# Mutating a minibinder against dynein light chain Tctex-type 1

The starting design is a 71-residue minibinder that sits against dynein light chain Tctex-type 1 by pairing its first two strands with strands of the target. Backbone hydrogen bonds set the register, while side chains cover the target's sheet and reach a neighboring helix.

Target: MTGMEEYHNGNEGSFNSEEADNIVKECIENVVGGDDYSQSQVNKWTASIVERCLTQLVKQGKPYKYIVTCAVMQKTGAGLHTANSCYWDTAMDGSCTVRWENRTMYCVVSVFAVAIA

Starting design: GKKLKKKKIQIEIEINNPNEDDGDDDEGAVYLYVSILIPDDGELYRYKFLFKAKSGILRPTIEDEIETPEN

In silico complex, binder last:
């Protein structure tokens, strides 16, 4: 046997982060729109963003369970950098992080796709 | 089921605030609002965090059992 390779002729065996990235960007923009940072709204924004992202990701019909995180911070001169780590099967699982900002705030959304088939 | 595996989700958020340590109290502090949504076994689990920091690394960590198929 020259290897453990098998050809699979079907949909890919890995997460498509580019498609997820586009979905997430649209979700953020639909919730926040052109609004400036508002402390009274930020709790609602983070909750709405994760709910909309989950809904849209599930509509793709792919065999994933999605975990969605959203963090929002007002721009005050401080910078915001993010990193993610997950401990599961990396061969089929995937992640996507979208860093979004406007003039008054940062918004970072991370999606963790856990394969279920 | 008996094939559940515990999954850990860790997000590392670094706040770089060049104005830190200028004041004593809330001056220069930032607030980070975080929502996490975890679907598991037909239910949705929702976590919210509020962090107050001048600078540094914040690691919101969730350790939950998440059902995964055994492959």
């Amino acid at each position: 046997m020259t290897g453990m390779e098998e050809y699979h002729n079907g949909n890919e065996g890995s997460f498509n982060s580019e498609e997820a990235d586009n979905i997430v960007k649209e979700c953020i923009e639909n919730v926040v729109g052109g609004d400036d940072y508002s402390q009274s709204q930020v709790n609602k924004w983070t909750a709405s963003i994760v709910e909309r992202c989950l809904t849209q990701l599930v509509k793709q019909g792919k065999p994933y369970k999605y975990i969605v995180t959203c963090a929002v911070m007002q721009k005050t001169g401080a910078g915001l950098h993010t990193a993610n780590s997950c401990y599961w099967d990396t061969a089929m699982d995937g992640s996507c992080t979208v860093r979004w900002e406007n003039r008054t705030m940062y918004c970072v959304v991370s999606v963790f796709a856990v394969a279920i088939a | 089921g008996k094939k559940l595996k515990k999954k850990k989700i860790q997000i590392e958020i670094e706040i770089n605030n060049p104005n830190e340590d200028d004041g004593d109290d809330d001056e220069g502090a930032v607030y980070l609002y975080v929502s996490i949504l975890i679907p598991d076994d037909g239910e949705l689990y929702r976590y919210k965090f509020l962090f107050k920091a001048k600078s540094g690394i914040l690691r919101p960590t969730i350790e939950d059992e998440i059902e995964t198929p055994e492959n």

All structures here are computer predictions, and each outcome is calculated from the modelled interface rather than measured. Each mutant is built on and compared with the reference, the best design so far. Its mutations carry forward only if it becomes the new reference.

## N16Y + S35T + I66Q

What happens when three binder strands change at once? N16 pairs its backbone with target G79, and I66 grazes target K65. S35 hydrogen-bonds to target T46, touches V50 and pairs with C70.

Prediction: The mutant underperforms severely in silico and has no reliable placement. Threonine's extra methyl may crowd the target helix, but the mutations' effects cannot be separated.

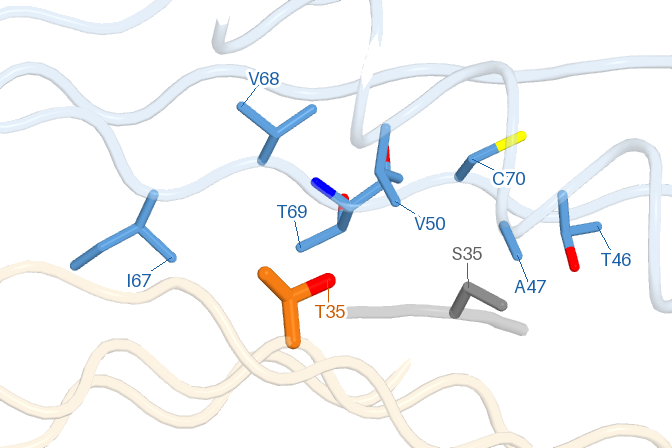
S35T overlaid on the reference pose, with the old side chain gray, the new one orange and target residues, including T46, V50 and C70, blue. Each close-up shows one of several predicted models, with close polar atoms joined by dashes; the description keeps to bonds found in a majority of the models.

## L37P

Can proline replace binder L37, which rests against target V50, E51 and L54 and pairs its backbone with V68?

Prediction: The change is expected to hurt, and the binder's position becomes uncertain. Proline lacks the amide hydrogen used in strand pairing, so it probably disturbs the strand while also giving up leucine's reach to the helix.

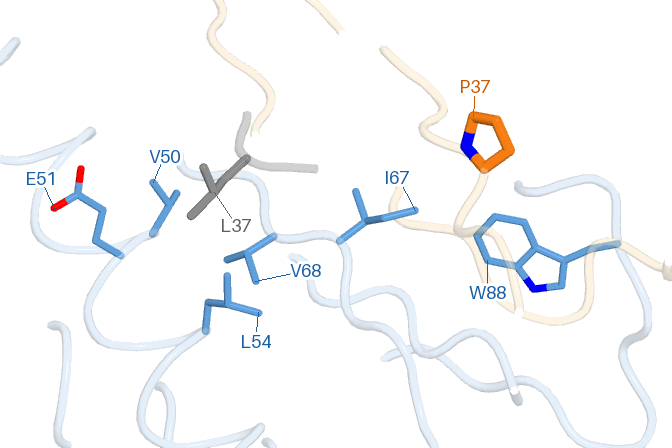
L37P overlaid on the reference pose, near target V50, E51, L54 and V68.

## V34E

Binder V34 lies against target A71. How does glutamate fare there?

Prediction: It is predicted to be damaging, with no dependable model of the complex. The likely cost is burying a charge against a nonpolar surface.

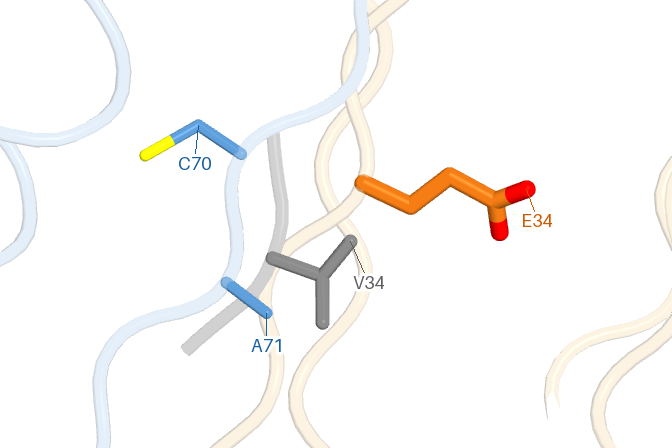
V34E overlaid on the reference pose, beside target C70 and A71.

## D40L

What if binder D40, which forms a salt bridge with target K65, becomes leucine?

Prediction: The swap is predicted to be tolerated, and the reference stays. Leucine only brushes K65, suggesting that this salt bridge contributes little overall.

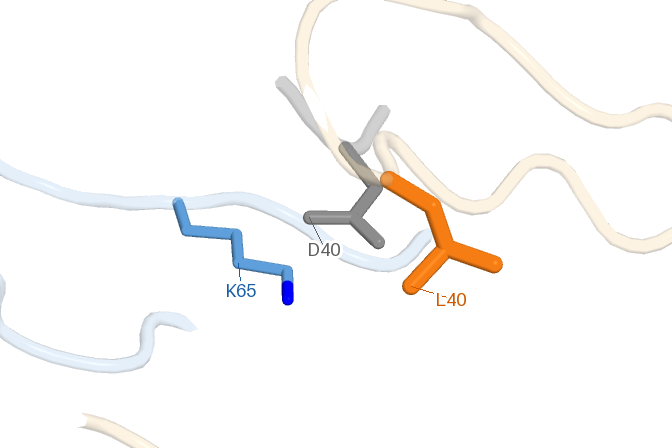
D40L beside target K65.

## R46E

Binder R46, on the third strand, forms a salt bridge with target E51. What does reversing its charge do?

Prediction: Little changes in silico, so the mutation is not kept. E46 now sits near the similarly charged E51, but water may screen the repulsion.

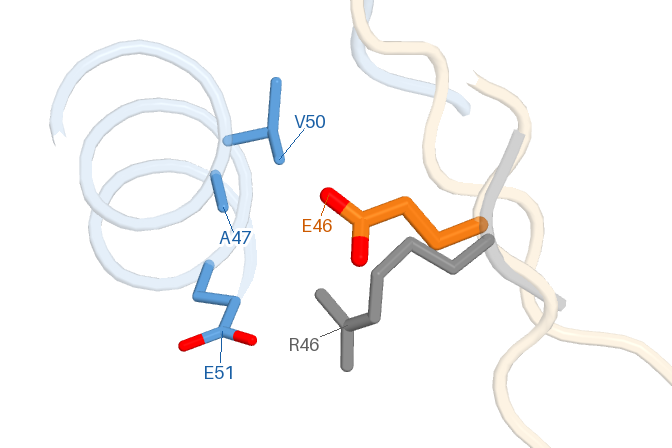
R46E with target A47, V50 and E51.

## I15A

Does alanine suit binder position 15, where isoleucine leans on target M73?

Prediction: This mutant underperforms in silico, and its docking is uncertain. Alanine is probably too short to maintain the hydrophobic contact with methionine.

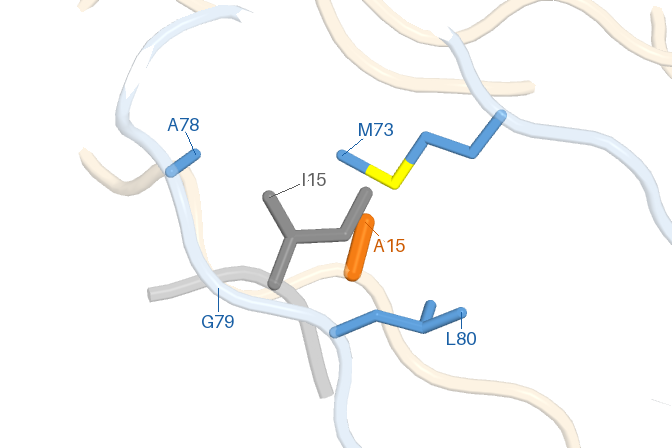
I15A among target M73, A78, G79 and L80.

## D41S

Binder D41 sits in a loop with no consistent target contact. What does serine do here?

Prediction: Serine is expected to hurt, and no trustworthy pose emerges. The reference's contacts do not explain this result.

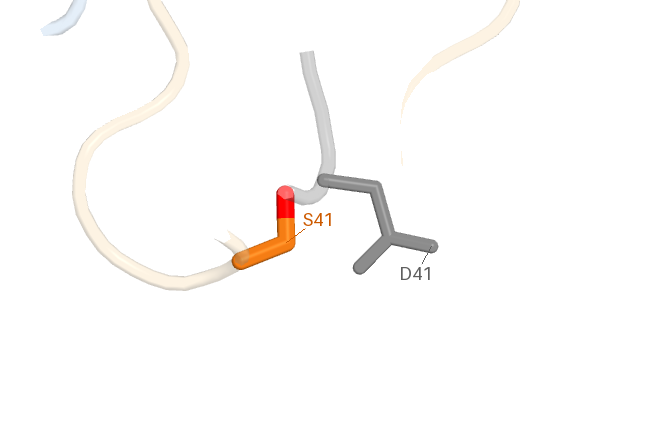
D41S, with no target residue close enough to draw.

## S35Y

Binder S35 lies against target T46 and V50, hydrogen-bonding to the former. Can tyrosine, which also carries a hydroxyl, take its place?

Prediction: Tyrosine is predicted to be highly damaging, leaving the binder without a settled position. The space beside the helix probably cannot hold a ring. The earlier mutant containing S35T fits this idea of a tight site, though it had other mutations too.

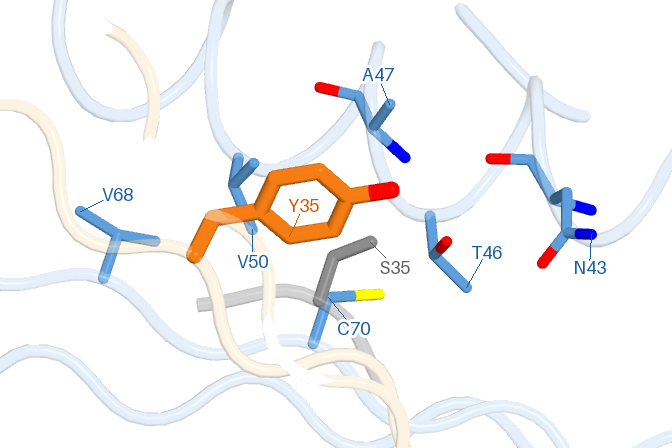
S35Y overlaid on the reference pose, near target N43, T46, A47 and V50.

## I13Y

How does tyrosine fare in place of binder I13, a first-strand residue that touches target T82?

Prediction: It outperforms the reference by a wide margin in silico, and this mutant becomes the new reference. Y13 keeps the T82 contact and also reaches target A71 and L80, while binder E12 gains a backbone hydrogen bond to T82. The ring likely fills space across the sheet that isoleucine leaves open.

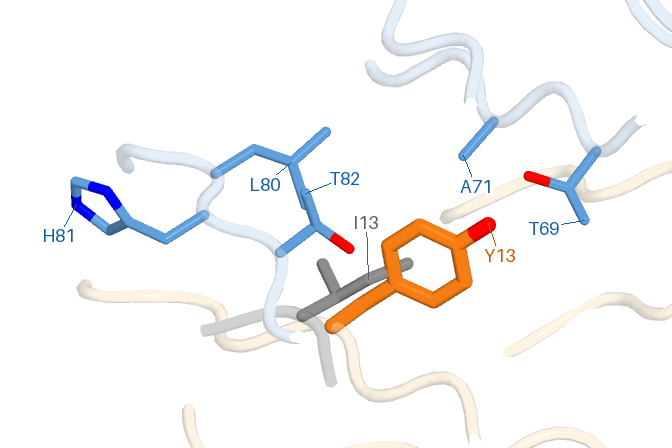
I13Y with target T69, A71, L80 and T82.

## Q10E

Binder Q10 pairs its backbone with target S85. Does adding a negative charge matter?

Prediction: The effect is expected to be neutral, and Q10 stays. The mutant loses a contact between binder P69 and target I116, but E10 still pairs with S85. That bond needs no particular side chain, which may explain the tolerance.

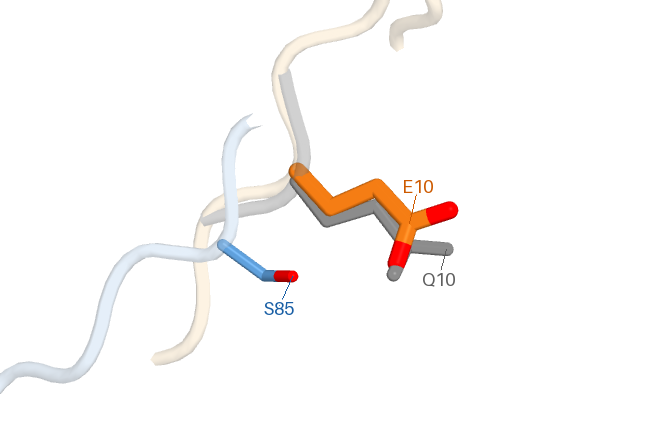
Q10E beside target S85.

## K8S + I9E + Y31I

Binder K8 pairs with target Y87, I9 nestles among target C86, W88 and F112, and Y31 skims target V72, M73 and Q74. What follows from changing all three?

Prediction: The combination is expected to hurt badly, and the complex cannot be modelled with confidence. I9E is the likeliest cause, since it puts a charge into an aromatic patch, but no mutant isolates it.

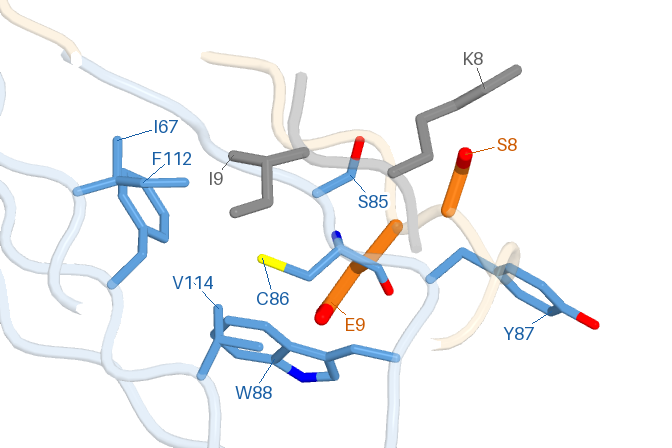
I9E and K8S overlaid on the reference pose, near target C86, Y87, W88 and F112.

## E12D + V34L + P39D

Binder E12 hydrogen-bonds with target T82 and A83, V34 touches target A71, and P39 rests on target Y66 with a backbone hydrogen bond to K65. How do the replacements fare together?

Prediction: They are predicted to be advantageous, and all three join I13Y in the reference. D12 keeps only the backbone pairing with A83, and L34 still meets A71. D39 touches target L54 and pairs its backbone with Y66. Elsewhere, binder Y13 trades its L80 contact for a hydrogen bond to target T69, binder I62 reaches target I67, and binder P69 leaves target I116.

Replacing proline frees a backbone amide and may extend the strand pairing, though the credit belongs to the set.

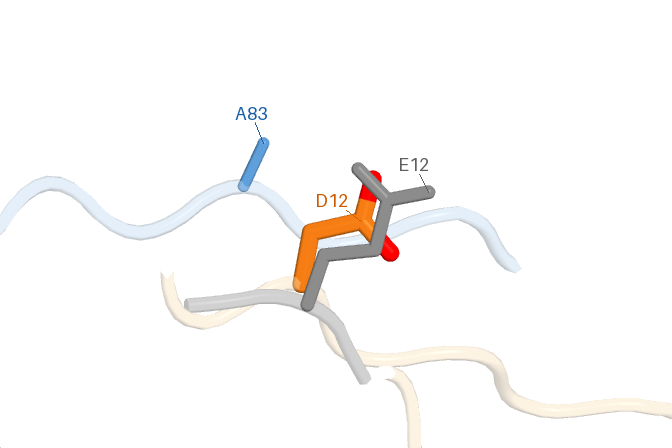
E12D beside target A83.

## D64I

Binder D64, on the fourth strand, makes no lasting contact with the target. What does isoleucine do there?

Prediction: It is expected to help greatly and joins the reference. I64 settles against target I67, which binder I62 no longer touches. Binder K7 now lies against target D93 and binder P18 against target G77 and A78, while Y13 loses its bond to T69. A hydrophobic side chain probably covers I67 in a way that aspartate cannot.

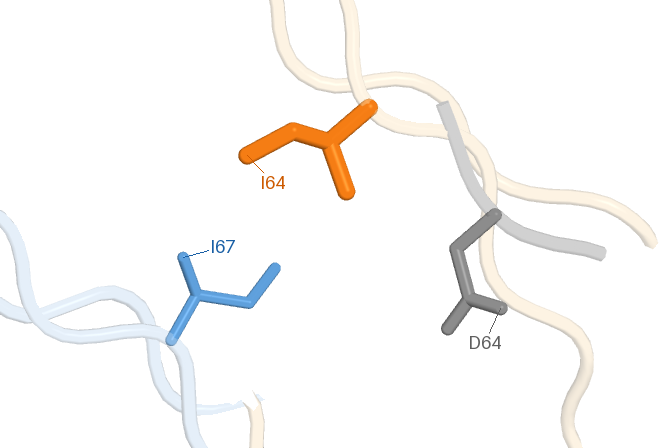
D64I beside target I67, with the previous binder overlaid on the new pose.

## Y31F

Binder Y31 makes only glancing contact with target V72, M73 and Q74. Does its hydroxyl matter?

Prediction: Removing it is predicted to be tolerated, leaving the reference unchanged. F31 skims the same residues, so the hydroxyl seems dispensable.

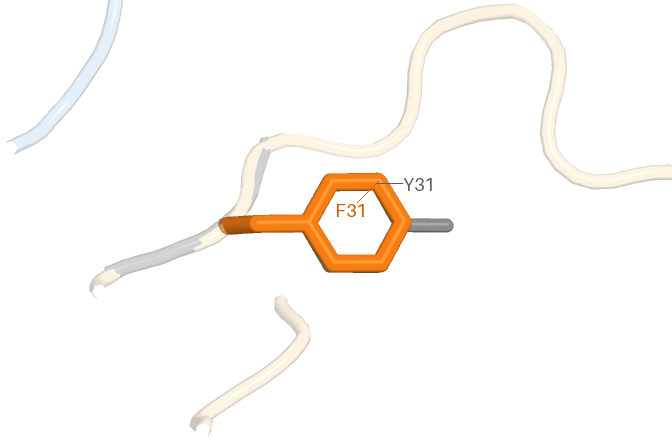
Y31F, with no target residue near enough to show.

## D39L

Binder D39 touches target L54 and pairs with Y66. What if it becomes leucine?

Prediction: The mutant runs about level in silico, so D39 stays. L39 keeps both interactions and also leans on Y66, while binder I66 meets target I67. The tie suggests that backbone pairing matters more here than side-chain chemistry.

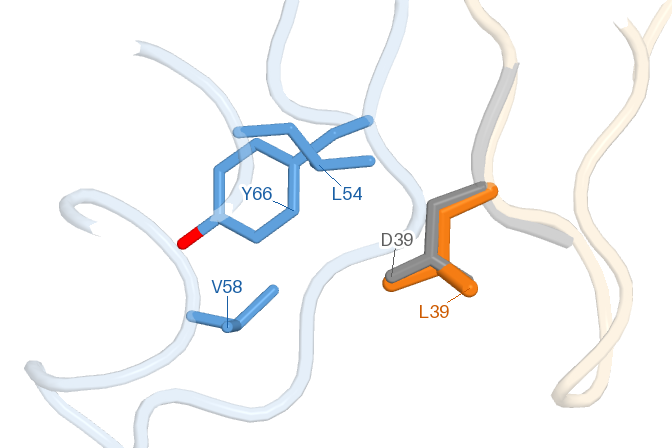
D39L with target L54, V58 and Y66.

## E14K + N16D + T68V

Binder E14 and N16 pair with target H81 and G79, respectively, and binder T68 rests against target K65. What comes of altering two charges and removing a hydroxyl?

Prediction: No appreciable change is expected, and the set is not kept. The same contacts persist, probably because the pairing uses backbone atoms and valine resembles threonine in shape.

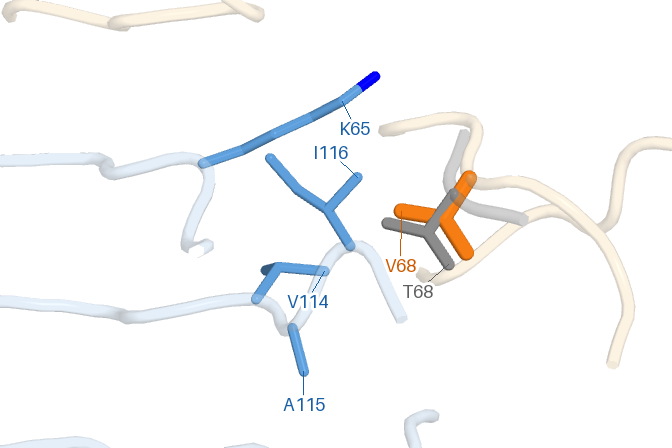
T68V near target K65, V114, A115 and I116.

## E12D + I13Y + V34L + P39D + D64I

The best design in the series carries these five mutations and far outperforms the start in silico, with a confidently predicted interface.

Final design: GKKLKKKKIQIDYEINNPNEDDGDDDEGAVYLYLSILIDDDGELYRYKFLFKAKSGILRPTIEIEIETPEN

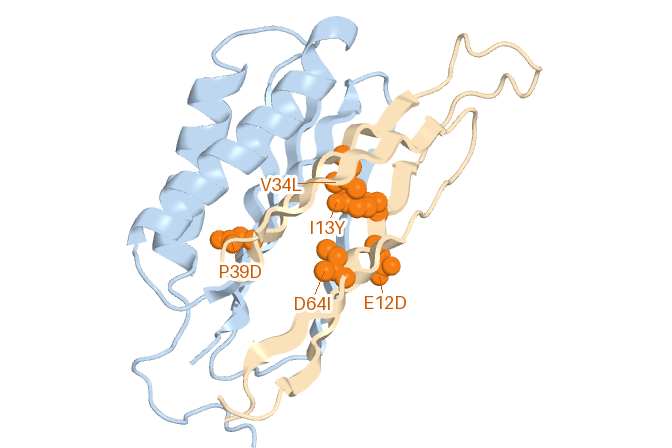
The final complex, with the target pale blue, the binder pale orange and side chains that differ from the start as orange spheres.

## What this target wants from a binder

The predictions favor two well-paired strands: the even binder positions from 8 to 16 along target Y87 to G79, and the odd positions from 33 to 39 along target V72 to Y66. Where the contact is mainly backbone, as at binder 10, 14, 16 and 39, the side chain has some freedom. Proline within the paired stretch is best avoided.

They also favor hydrophobic cover for the target's sheet, most clearly binder Y13 over target A71 and T82, and binder I64 against target I67. Binder position 15 appears to need nonpolar bulk for target M73, and position 34 valine or leucine rather than a charge. Isoleucine at 9, facing target W88 and F112, and leucine at 37, facing the helix, are probably worth keeping. Position 35 seems to need something small, like serine, beside target T46.

The salt bridges from binder D40 and R46 each appear dispensable. Binder D41, which forms one with target K65 in the final model, is better left as aspartate than changed to serine.